The target was a GmrSD restriction endonucleases C-terminal domain-containing protein from Arcanobacterium.

Target sequence: MLTNVLLSAVLALTPAQLSANTPDDITLTSEQAINFLQNHMTADNPDPHHGQLYSGNRTNLFGSAWKDVDHNKCDTRNDILSRDLFDTDYSEEPGIQDITQGVKKGKSGCRNATVYSGKLNDPYTGKIIDFKRGKESGSKVQIDHVIPLGYAYRHGAWAIAKNGGKNVMEQFANDPLNLLAVDGKANNVKKDKGPSEWMPDNSAFKCEYALRMTAVLQRYNSFGFTFDDKDKSTLIGLFHGECAGKSFNYRAPMTGHNTKAEVLSDSVETEDPSLNEAAIK

Starting minibinder sequence: MELTNEEAIELMDEAFKAGDDEALIAVMVQYGSQYGGFTEEEFSSWNLKSFKDFDEFVNAYFDEITYFK

A model of the two together, with the target as the first chain:
Amino acid sequence: MLTNVLLSAVLALTPAQLSANTPDDITLTSEQAINFLQNHMTADNPDPHHGQLYSGNRTNLFGSAWKDVDHNKCDTRNDILSRDLFDTDYSEEPGIQDITQGVKKGKSGCRNATVYSGKLNDPYTGKIIDFKRGKESGSKVQIDHVIPLGYAYRHGAWAIAKNGGKNVMEQFANDPLNLLAVDGKANNVKKDKGPSEWMPDNSAFKCEYALRMTAVLQRYNSFGFTFDDKDKSTLIGLFHGECAGKSFNYRAPMTGHNTKAEVLSDSVETEDPSLNEAAIK
Amino acid sequence: MELTNEEAIELMDEAFKAGDDEALIAVMVQYGSQYGGFTEEEFSSWNLKSFKDFDEFVNAYFDEITYFK
Repeated sequence: MLTNVLLSAVLALTPAQLSANTPDDITLTSEQAINFLQNHMTADNPDPHHGQLYSGNRTNLFGSAWKDVDHNKCDTRNDILSRDLFDTDYSEEPGIQDITQGVKKGKSGCRNATVYSGKLNDPYTGKIIDFKRGKESGSKVQIDHVIPLGYAYRHGAWAIAKNGGKNVMEQFANDPLNLLAVDGKANNVKKDKGPSEWMPDNSAFKCEYALRMTAVLQRYNSFGFTFDDKDKSTLIGLFHGECAGKSFNYRAPMTGHNTKAEVLSDSVETEDPSLNEAAIK
Repeated sequence: MELTNEEAIELMDEAFKAGDDEALIAVMVQYGSQYGGFTEEEFSSWNLKSFKDFDEFVNAYFDEITYFK
């Protein structure tokens, strides 16, 4: 049982591997999650900043919002929108660049620089939500940190900064494992709450929410990241009860851009970039 | 009094179109405070005149408060 929890994900992830490139696929069962939470979590520090307020210190700890941590030339927000929305319209602006093909177009080089519209099968409510940028619907779909940054500030994020440095903190704050496109109203109610204070109303997603959250804890626990004791007990209770026998299987296609780009680099072409633009879509 | 998401957007749109930066900041702080404990100091460095239109502003505002909550 412990050997399954320790396969390659926890002990194979060093600070340097997290800063450069991380293994993205995760399998985590409820049984493995219980064992991890009971045996591998350190005690929480409920005031790790000695009363220093989160407001005024957000950027100091977490860096700039939506940083491109997977080096695909797209900010993380639009990467998550591209992953989670369907029927999308997005920019094909001249700024899209795939450096593996020796083509530079515009400042960002990101083919998905802006997702203009799409549809979300919202995990928090179970409803289909229309997204379109702008005042009418742009706030209806929000990118949520499953473990909110405000929550992490009050608990273990300082340990990640101390032991992993700036690069690991930026990876944590922009980790696609911890990011979901969700209903804006549900996200407004959630705020920075942990699982003992808020769970999604969509019962079909509740166990994945709990397991995904635990997977993030497991990924960063070697740096000292941990949860409030009440929240850990809530998760353990779910995995013994209504979420017993569940499995979470995560595949992160957003980080696959580096793998795809690496393949293209091995076969670098000097063709007309406009033809390659159509193929990249 | 607490603002809904839609009420905050309407008030910010009105202030933005009027060029009333004081009113705009007041709504930003009121909603940001209730949403995630954001303070006036955190918004004081924003160059509200740099946004080409309200859609650009409102997207930037919600991106900021949702990321850092």

All structures and binding outcomes described here were computed, and none was measured.

The first trial made the change Glu42Tyr in a binder loop. Glu42 had lain against the target's Ser55 and Arg58, forming a salt bridge with the arginine and a hydrogen bond to the Gly56 backbone. Grafting Glu42Tyr onto the starting design greatly loosened its predicted grip, so the start remained the working design. The tyrosine found no lasting contact, probably because a bulky, neutral ring could not replace a carboxylate beside Arg58.

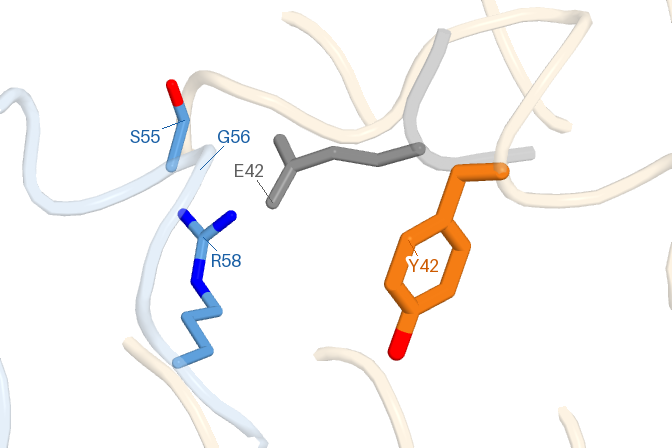
Glu42Tyr beside target Ser55, Gly56 and Arg58, with the old side chain gray, the new one orange and target residues blue. Throughout, dashed lines are the polar contacts of just the one model drawn; some don't hold up in repeat predictions, and the text doesn't count them.

Trial 2 introduced Thr66Asn in the binder's third helix, where threonine had rested on target Gln142. The predicted affinity exceeded that of the working design, and the change was kept. Asn66 still leaned on Gln142, while binder Ile9, Val58 and Tyr67 gained packing against target Lys135, Gly134 and Ala173, respectively. Removing a beta-branched side chain may have let the helix settle more comfortably.

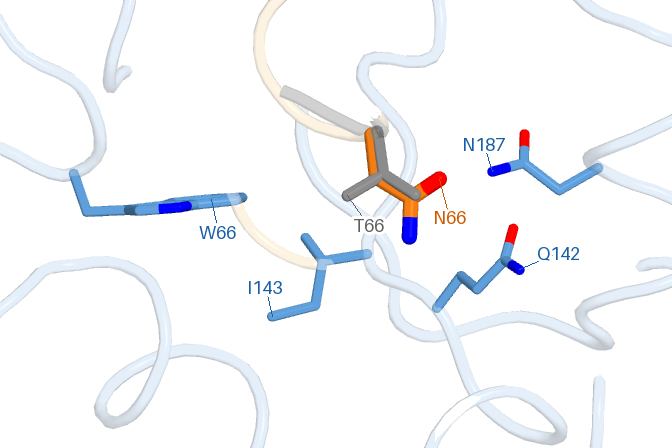
Thr66Asn with target Trp66, Gln142, Ile143 and Asn187.

Trial 3 combined Phe38Met, Asn66Ser and Tyr67Phe. The binder's loop residue Phe38 had touched target Arg58, and Asn66 target Gln142. Binder Tyr67 had filled a pocket lined by the target's Ala65, Trp66, His145, Leu149, Ala173 and Asn174. With these changes, the binder likely ranked far below the working design. Met38 and Phe67 preserved the packing, but Ser66 only grazed the target, and the tyrosine's hydrogen bonds to Ala173 and Asn174 disappeared. Those losses may have contributed, though no change was isolated.

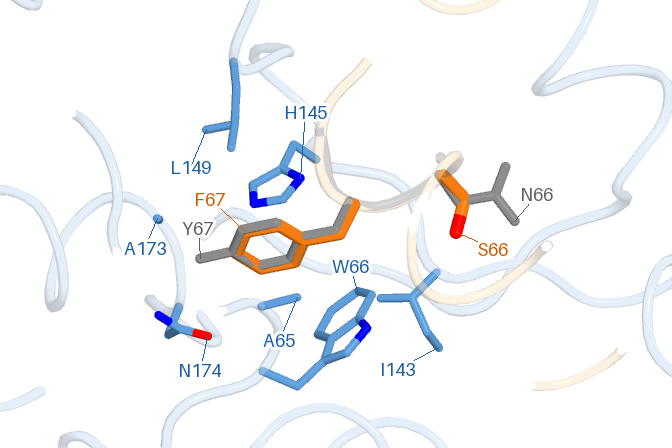
Tyr67Phe and Asn66Ser with target Trp66, His145, Ala173 and Asn174.

Trial 4 brought together Asn5Thr, Tyr67Phe and Phe68Ser. Asn5, in the binder's first helix, had hydrogen-bonded to target Asn188. Next to the pocket-bound Tyr67, Phe68 had covered target Arg58, Thr59 and Ala65. Grafting this set onto the working design sharply weakened its modelled grip. Thr5 hardly reached the target, Phe67 lacked the tyrosine's hydrogen bonds, and Ser68 retained only a backbone bond to target Tyr54. Binder Lys69 also lost its salt bridge to target Asp144. Removing the ring at 68 plausibly unsettled this end of the binder, but the other changes could have shared the blame.

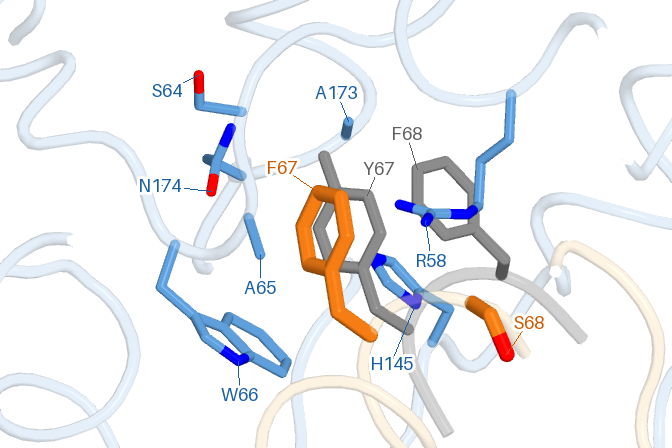
Tyr67Phe and Phe68Ser with target Arg58, Ala65, Trp66 and His145.

Trial 5 tested Glu64Asp in the third helix, where the glutamate had merely brushed target Ala65. The computed affinity conferred by Glu64Asp trailed that of the working design. Asp64 touched target Ile99 instead, which did not explain the decline. Aspartate's lower helix propensity was one possible cause.

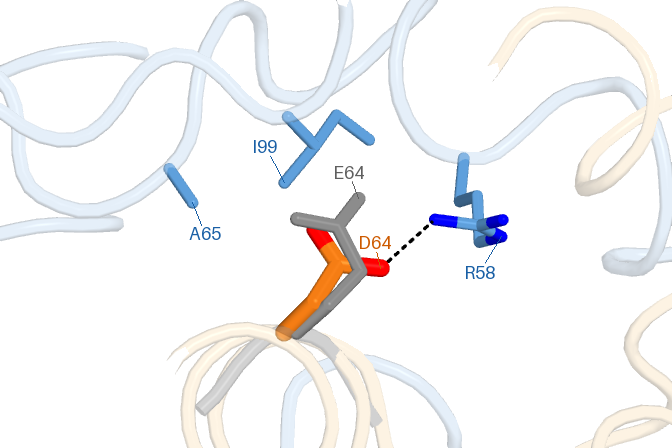
Glu64Asp with target Arg58, Ala65 and Ile99.

Trial 6 placed Asp55Thr earlier in that helix. Asp55 had sat against target Gly134 and hydrogen-bonded to the neighboring Lys135 backbone. With Asp55Thr, the binder likely ranked alongside the working design, and the change was not adopted. Thr55 stayed against Gly134 without the hydrogen bond, suggesting that the bond was dispensable or offset by packing shifts elsewhere.

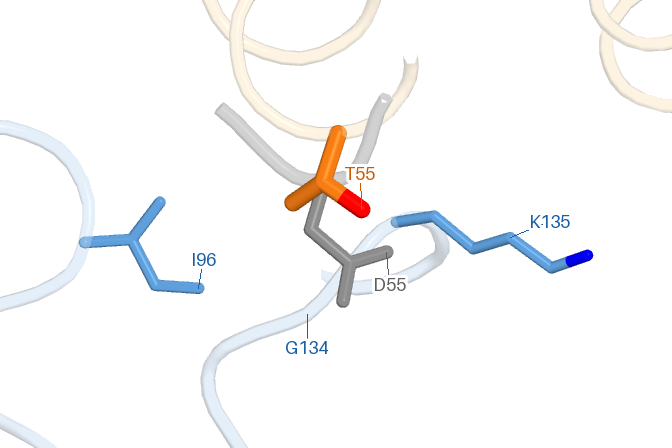
Asp55Thr with target Ile96, Gly134 and Lys135.

Trial 7 made Phe62Asn, replacing a third-helix ring that had lain over target Ser139. Grafting it onto the working design loosened the predicted grip severely. The binder could no longer be placed reliably, so no new contacts could be read. A small polar amide probably could not supply the ring's packing, whether against the target or within the binder.

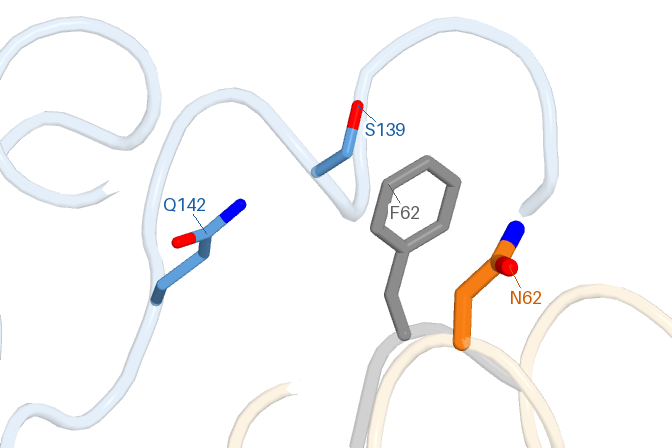
Phe62Asn with target Ser139 and Gln142.

Trial 8 changed loop positions with Gly36Lys, Glu42Thr and Lys69Asn. The Gly36 backbone and Glu42 carboxylate had both engaged target Arg58. The binder's terminal Lys69 had paired with target Asp144 and hydrogen-bonded to target Gly150, Asn187 and Lys191. The expected affinity fell far short of the working design's. No trustworthy bound arrangement emerged. Removing the charged partners of Arg58 and Asp144 was a plausible cause, as was losing glycine's flexibility.

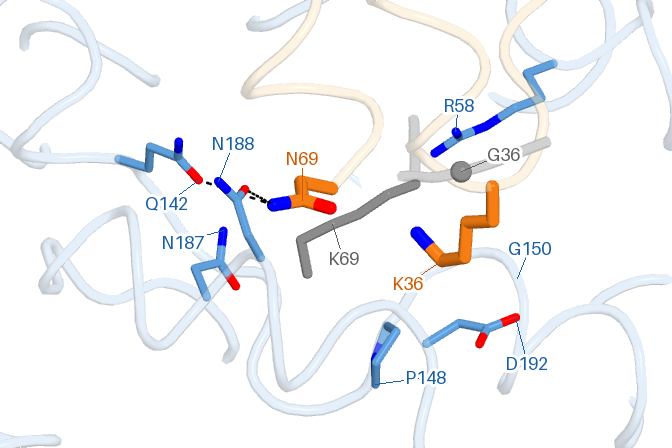
Lys69Asn and Gly36Lys with target Arg58, Gly150 and Asn187.

Trial 9 tested Lys69Arg alone, exchanging the lysine that had bridged to target Asp144 for another base. With Lys69Arg, the binder likely ranked below the working design. Arg69 contacted target Gly150, Asn187, Asn188 and Lys191 but missed Asp144, and binder Tyr67 lost its bond to target Ala173. The broader guanidinium seemed to fit this site less well than lysine's compact amine.

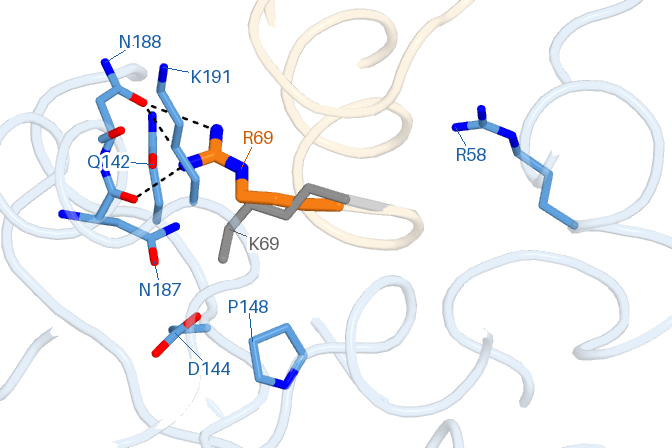
Lys69Arg with target Asp144, Asn187, Asn188 and Lys191.

Trial 10 introduced Phe54Met in the third helix, where the ring had leaned on target Lys135. Grafting it onto the working design left the modelled grip essentially unchanged, and Phe54 stayed. Methionine maintained the contact, suggesting that either hydrophobic side chain could serve against the lysine.

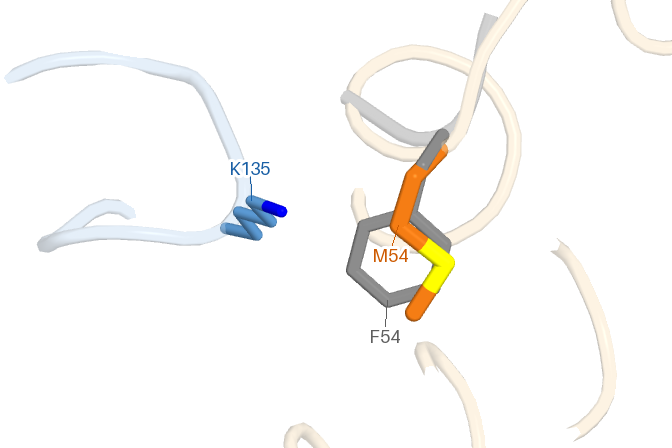
Phe54Met with target Lys135.

Trial 11 combined Tyr35Leu, Glu42Asp and Asn66Ser. Tyr35, in the second helix, had hydrogen-bonded to target Gln142 and Asn187 and rested on Asn188. Binder Glu42 had engaged target Ser55 and Arg58, and binder Asn66 had touched Gln142. The predicted affinity conferred by this set exceeded that of the working design, and all three changes were carried forward. Leu35 and Ser66 kept their predecessors' packing. Asp42 held the salt bridge and added hydrogen bonds to target Ser55 and Gly56, which binder Thr39 and Glu41, respectively, now also contacted. The shorter acid may have drawn the loop closer, although its contribution was not isolated.

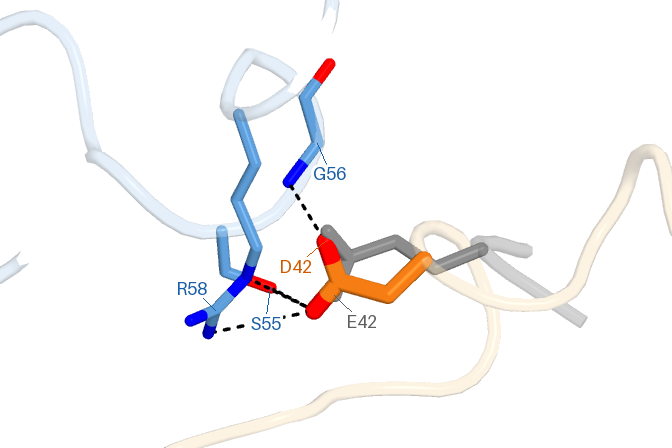
Glu42Asp with target Ser55, Gly56 and Arg58.

Trial 12 made Asn5Glu, Tyr67Phe and Lys69Arg. Asn5 had bonded to target Ser139 and Asn188, Tyr67 to target Ala173 and Asn174, and Lys69 had paired with target Asp144. With these changes, the binder likely ranked about level with the working design, which was retained. Glu5 kept its hydrogen bonds, Phe67 filled the pocket without the hydroxyl, and Arg69 gave up the salt bridge while bonding to target Gln142 and Asn188. Since Lys69Arg alone had hurt, its companions or the updated background may have compensated; the contacts did not settle how.

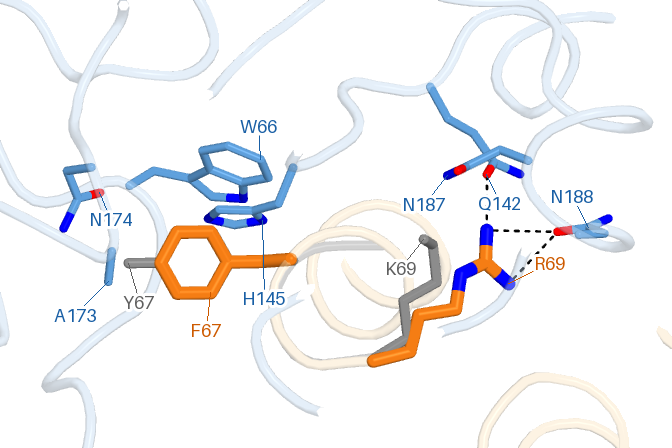
Tyr67Phe and Lys69Arg with target Gln142, Ala173, Asn174 and Asn188.

Trial 13 joined Tyr31Leu, Leu35Tyr and Asn59Asp. In the second helix, Tyr31 had hydrogen-bonded to target Asn188 and Leu35 had pressed against it. In the third, Asn59 had contacted target Arg133 and Gly134. Grafting these changes onto the working design improved its predicted grip, and they were kept. Leu31 scarcely met Asn188, but binder Leu3 and Gln34 now bonded to it, and the restored Tyr35 regained target Gln142. Asp59 kept the same contacts while putting a negative charge near Arg133. Either that charge or the rearranged hydrogen bonds could have helped.

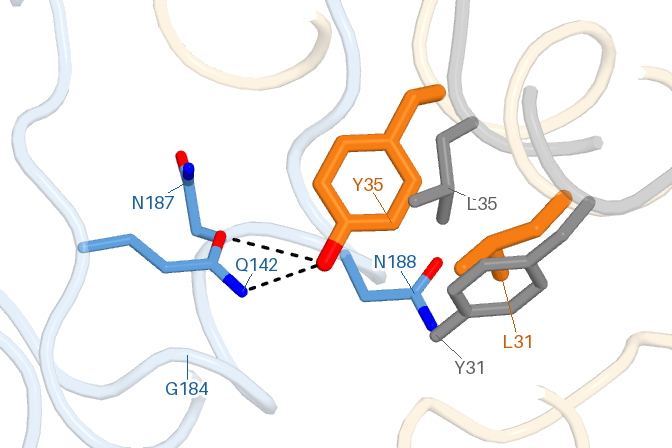
Leu35Tyr and Tyr31Leu with target Gln142, Gly184, Asn187 and Asn188.

Trial 14 combined Asn5Glu, Gly36Ala and Ala60Ser. Asn5 had bonded to target Gly184 and Asn188, and the Gly36 backbone to target Arg58, while Ala60 in the third helix had made no persistent target contact. The computed affinity trailed that of the working design by a wide margin. Glu5 only skimmed the surface, Ala36 kept the backbone bond, and Ser60 stayed clear. Binder Glu2 lost its salt bridge to target Lys191, and binder Leu3 and Gln34 their bonds to Asn188. Glu5 had appeared tolerable in trial 12, so its altered surroundings, loop strain from Ala36 or a helix weakened by Ser60 were all possible causes.

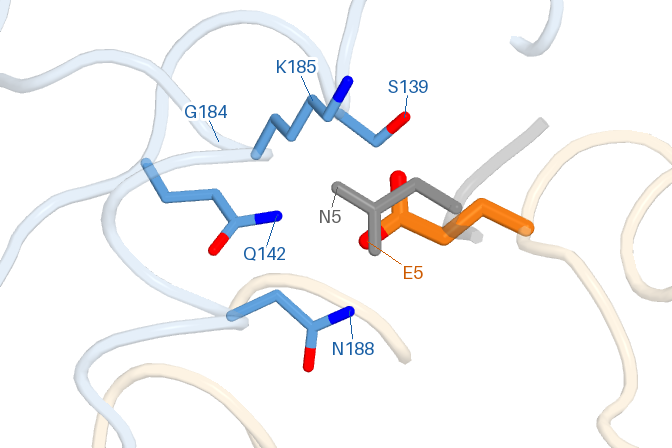
Asn5Glu with target Ser139, Gln142, Gly184 and Asn188.

Trial 15 made Tyr35Gln, Tyr67Phe and Phe68Tyr. Tyr35 had lain against target Gln142 and Asn188, Tyr67 had occupied its pocket, and Phe68 had covered target Arg58, Thr59 and Ala65. With this set, the binder likely ranked below the working design. Tyr68 added hydrogen bonds to target Thr59, Gly63 and Ala65. However, Gln35 held only Asn188, Phe67 lacked the hydroxyl's bonds, and binder Glu2, Leu3 and Asn5 lost interactions. Together the losses apparently outweighed the new bonds.

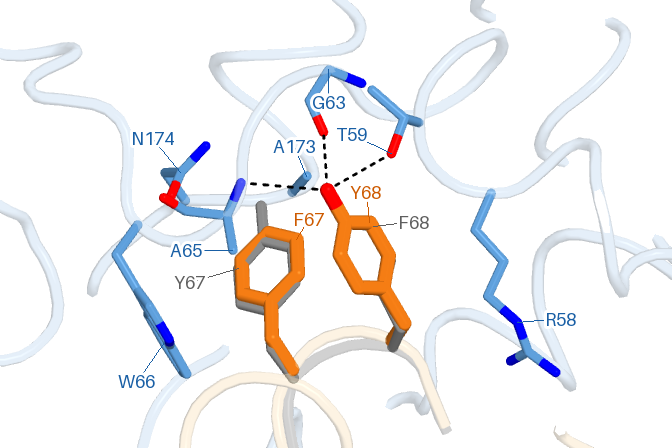
Tyr67Phe and Phe68Tyr with target Thr59, Gly63, Ala65, Ala173 and Asn174.

The best design overall came from trial 13 and was predicted to bind far better than the start, from which it differed by Tyr31Leu, Glu42Asp, Asn59Asp and Thr66Ser.

Final sequence: MELTNEEAIELMDEAFKAGDDEALIAVMVQLGSQYGGFTEEDFSSWNLKSFKDFDEFVDAYFDEISYFK

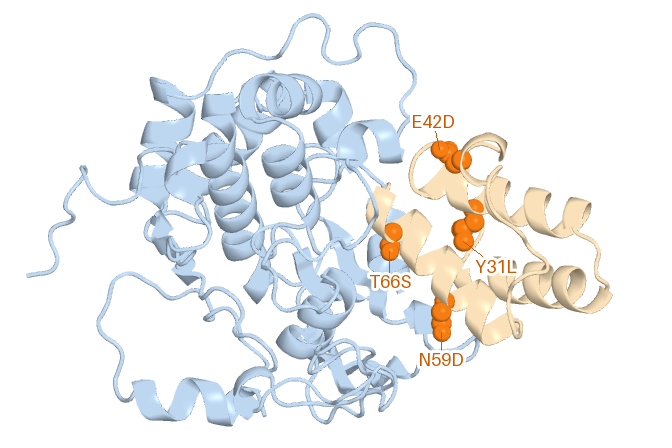
The final complex, with the target pale blue, the binder pale orange and side chains that differed from the start as orange spheres.

The predictions favored a binder anchored by its C-terminal end: Phe62 over target Ser139, Tyr67 in the pocket by target His145 and Asn174, Phe68 across target Arg58 and Thr59, and Lys69 reaching target Asp144. They also favored an acid at binder position 42 facing Arg58, with aspartate in the best design, and glycine at 36, although that was only replaced alongside other changes. At binder position 66, asparagine beat threonine, and serine served in the best design. Binder Asn5 and Tyr35 supported the contacts around target Asn188, though leucine at 35 also appeared in an improved design. Binder positions 54 and 55 tolerated methionine and threonine, respectively.

The predictions argued most directly against tyrosine at binder position 42, asparagine at 62 and aspartate at 64. Arginine at 69 hurt on its own, and no combination that removed the Tyr67 hydroxyl or replaced Phe68 improved predicted binding.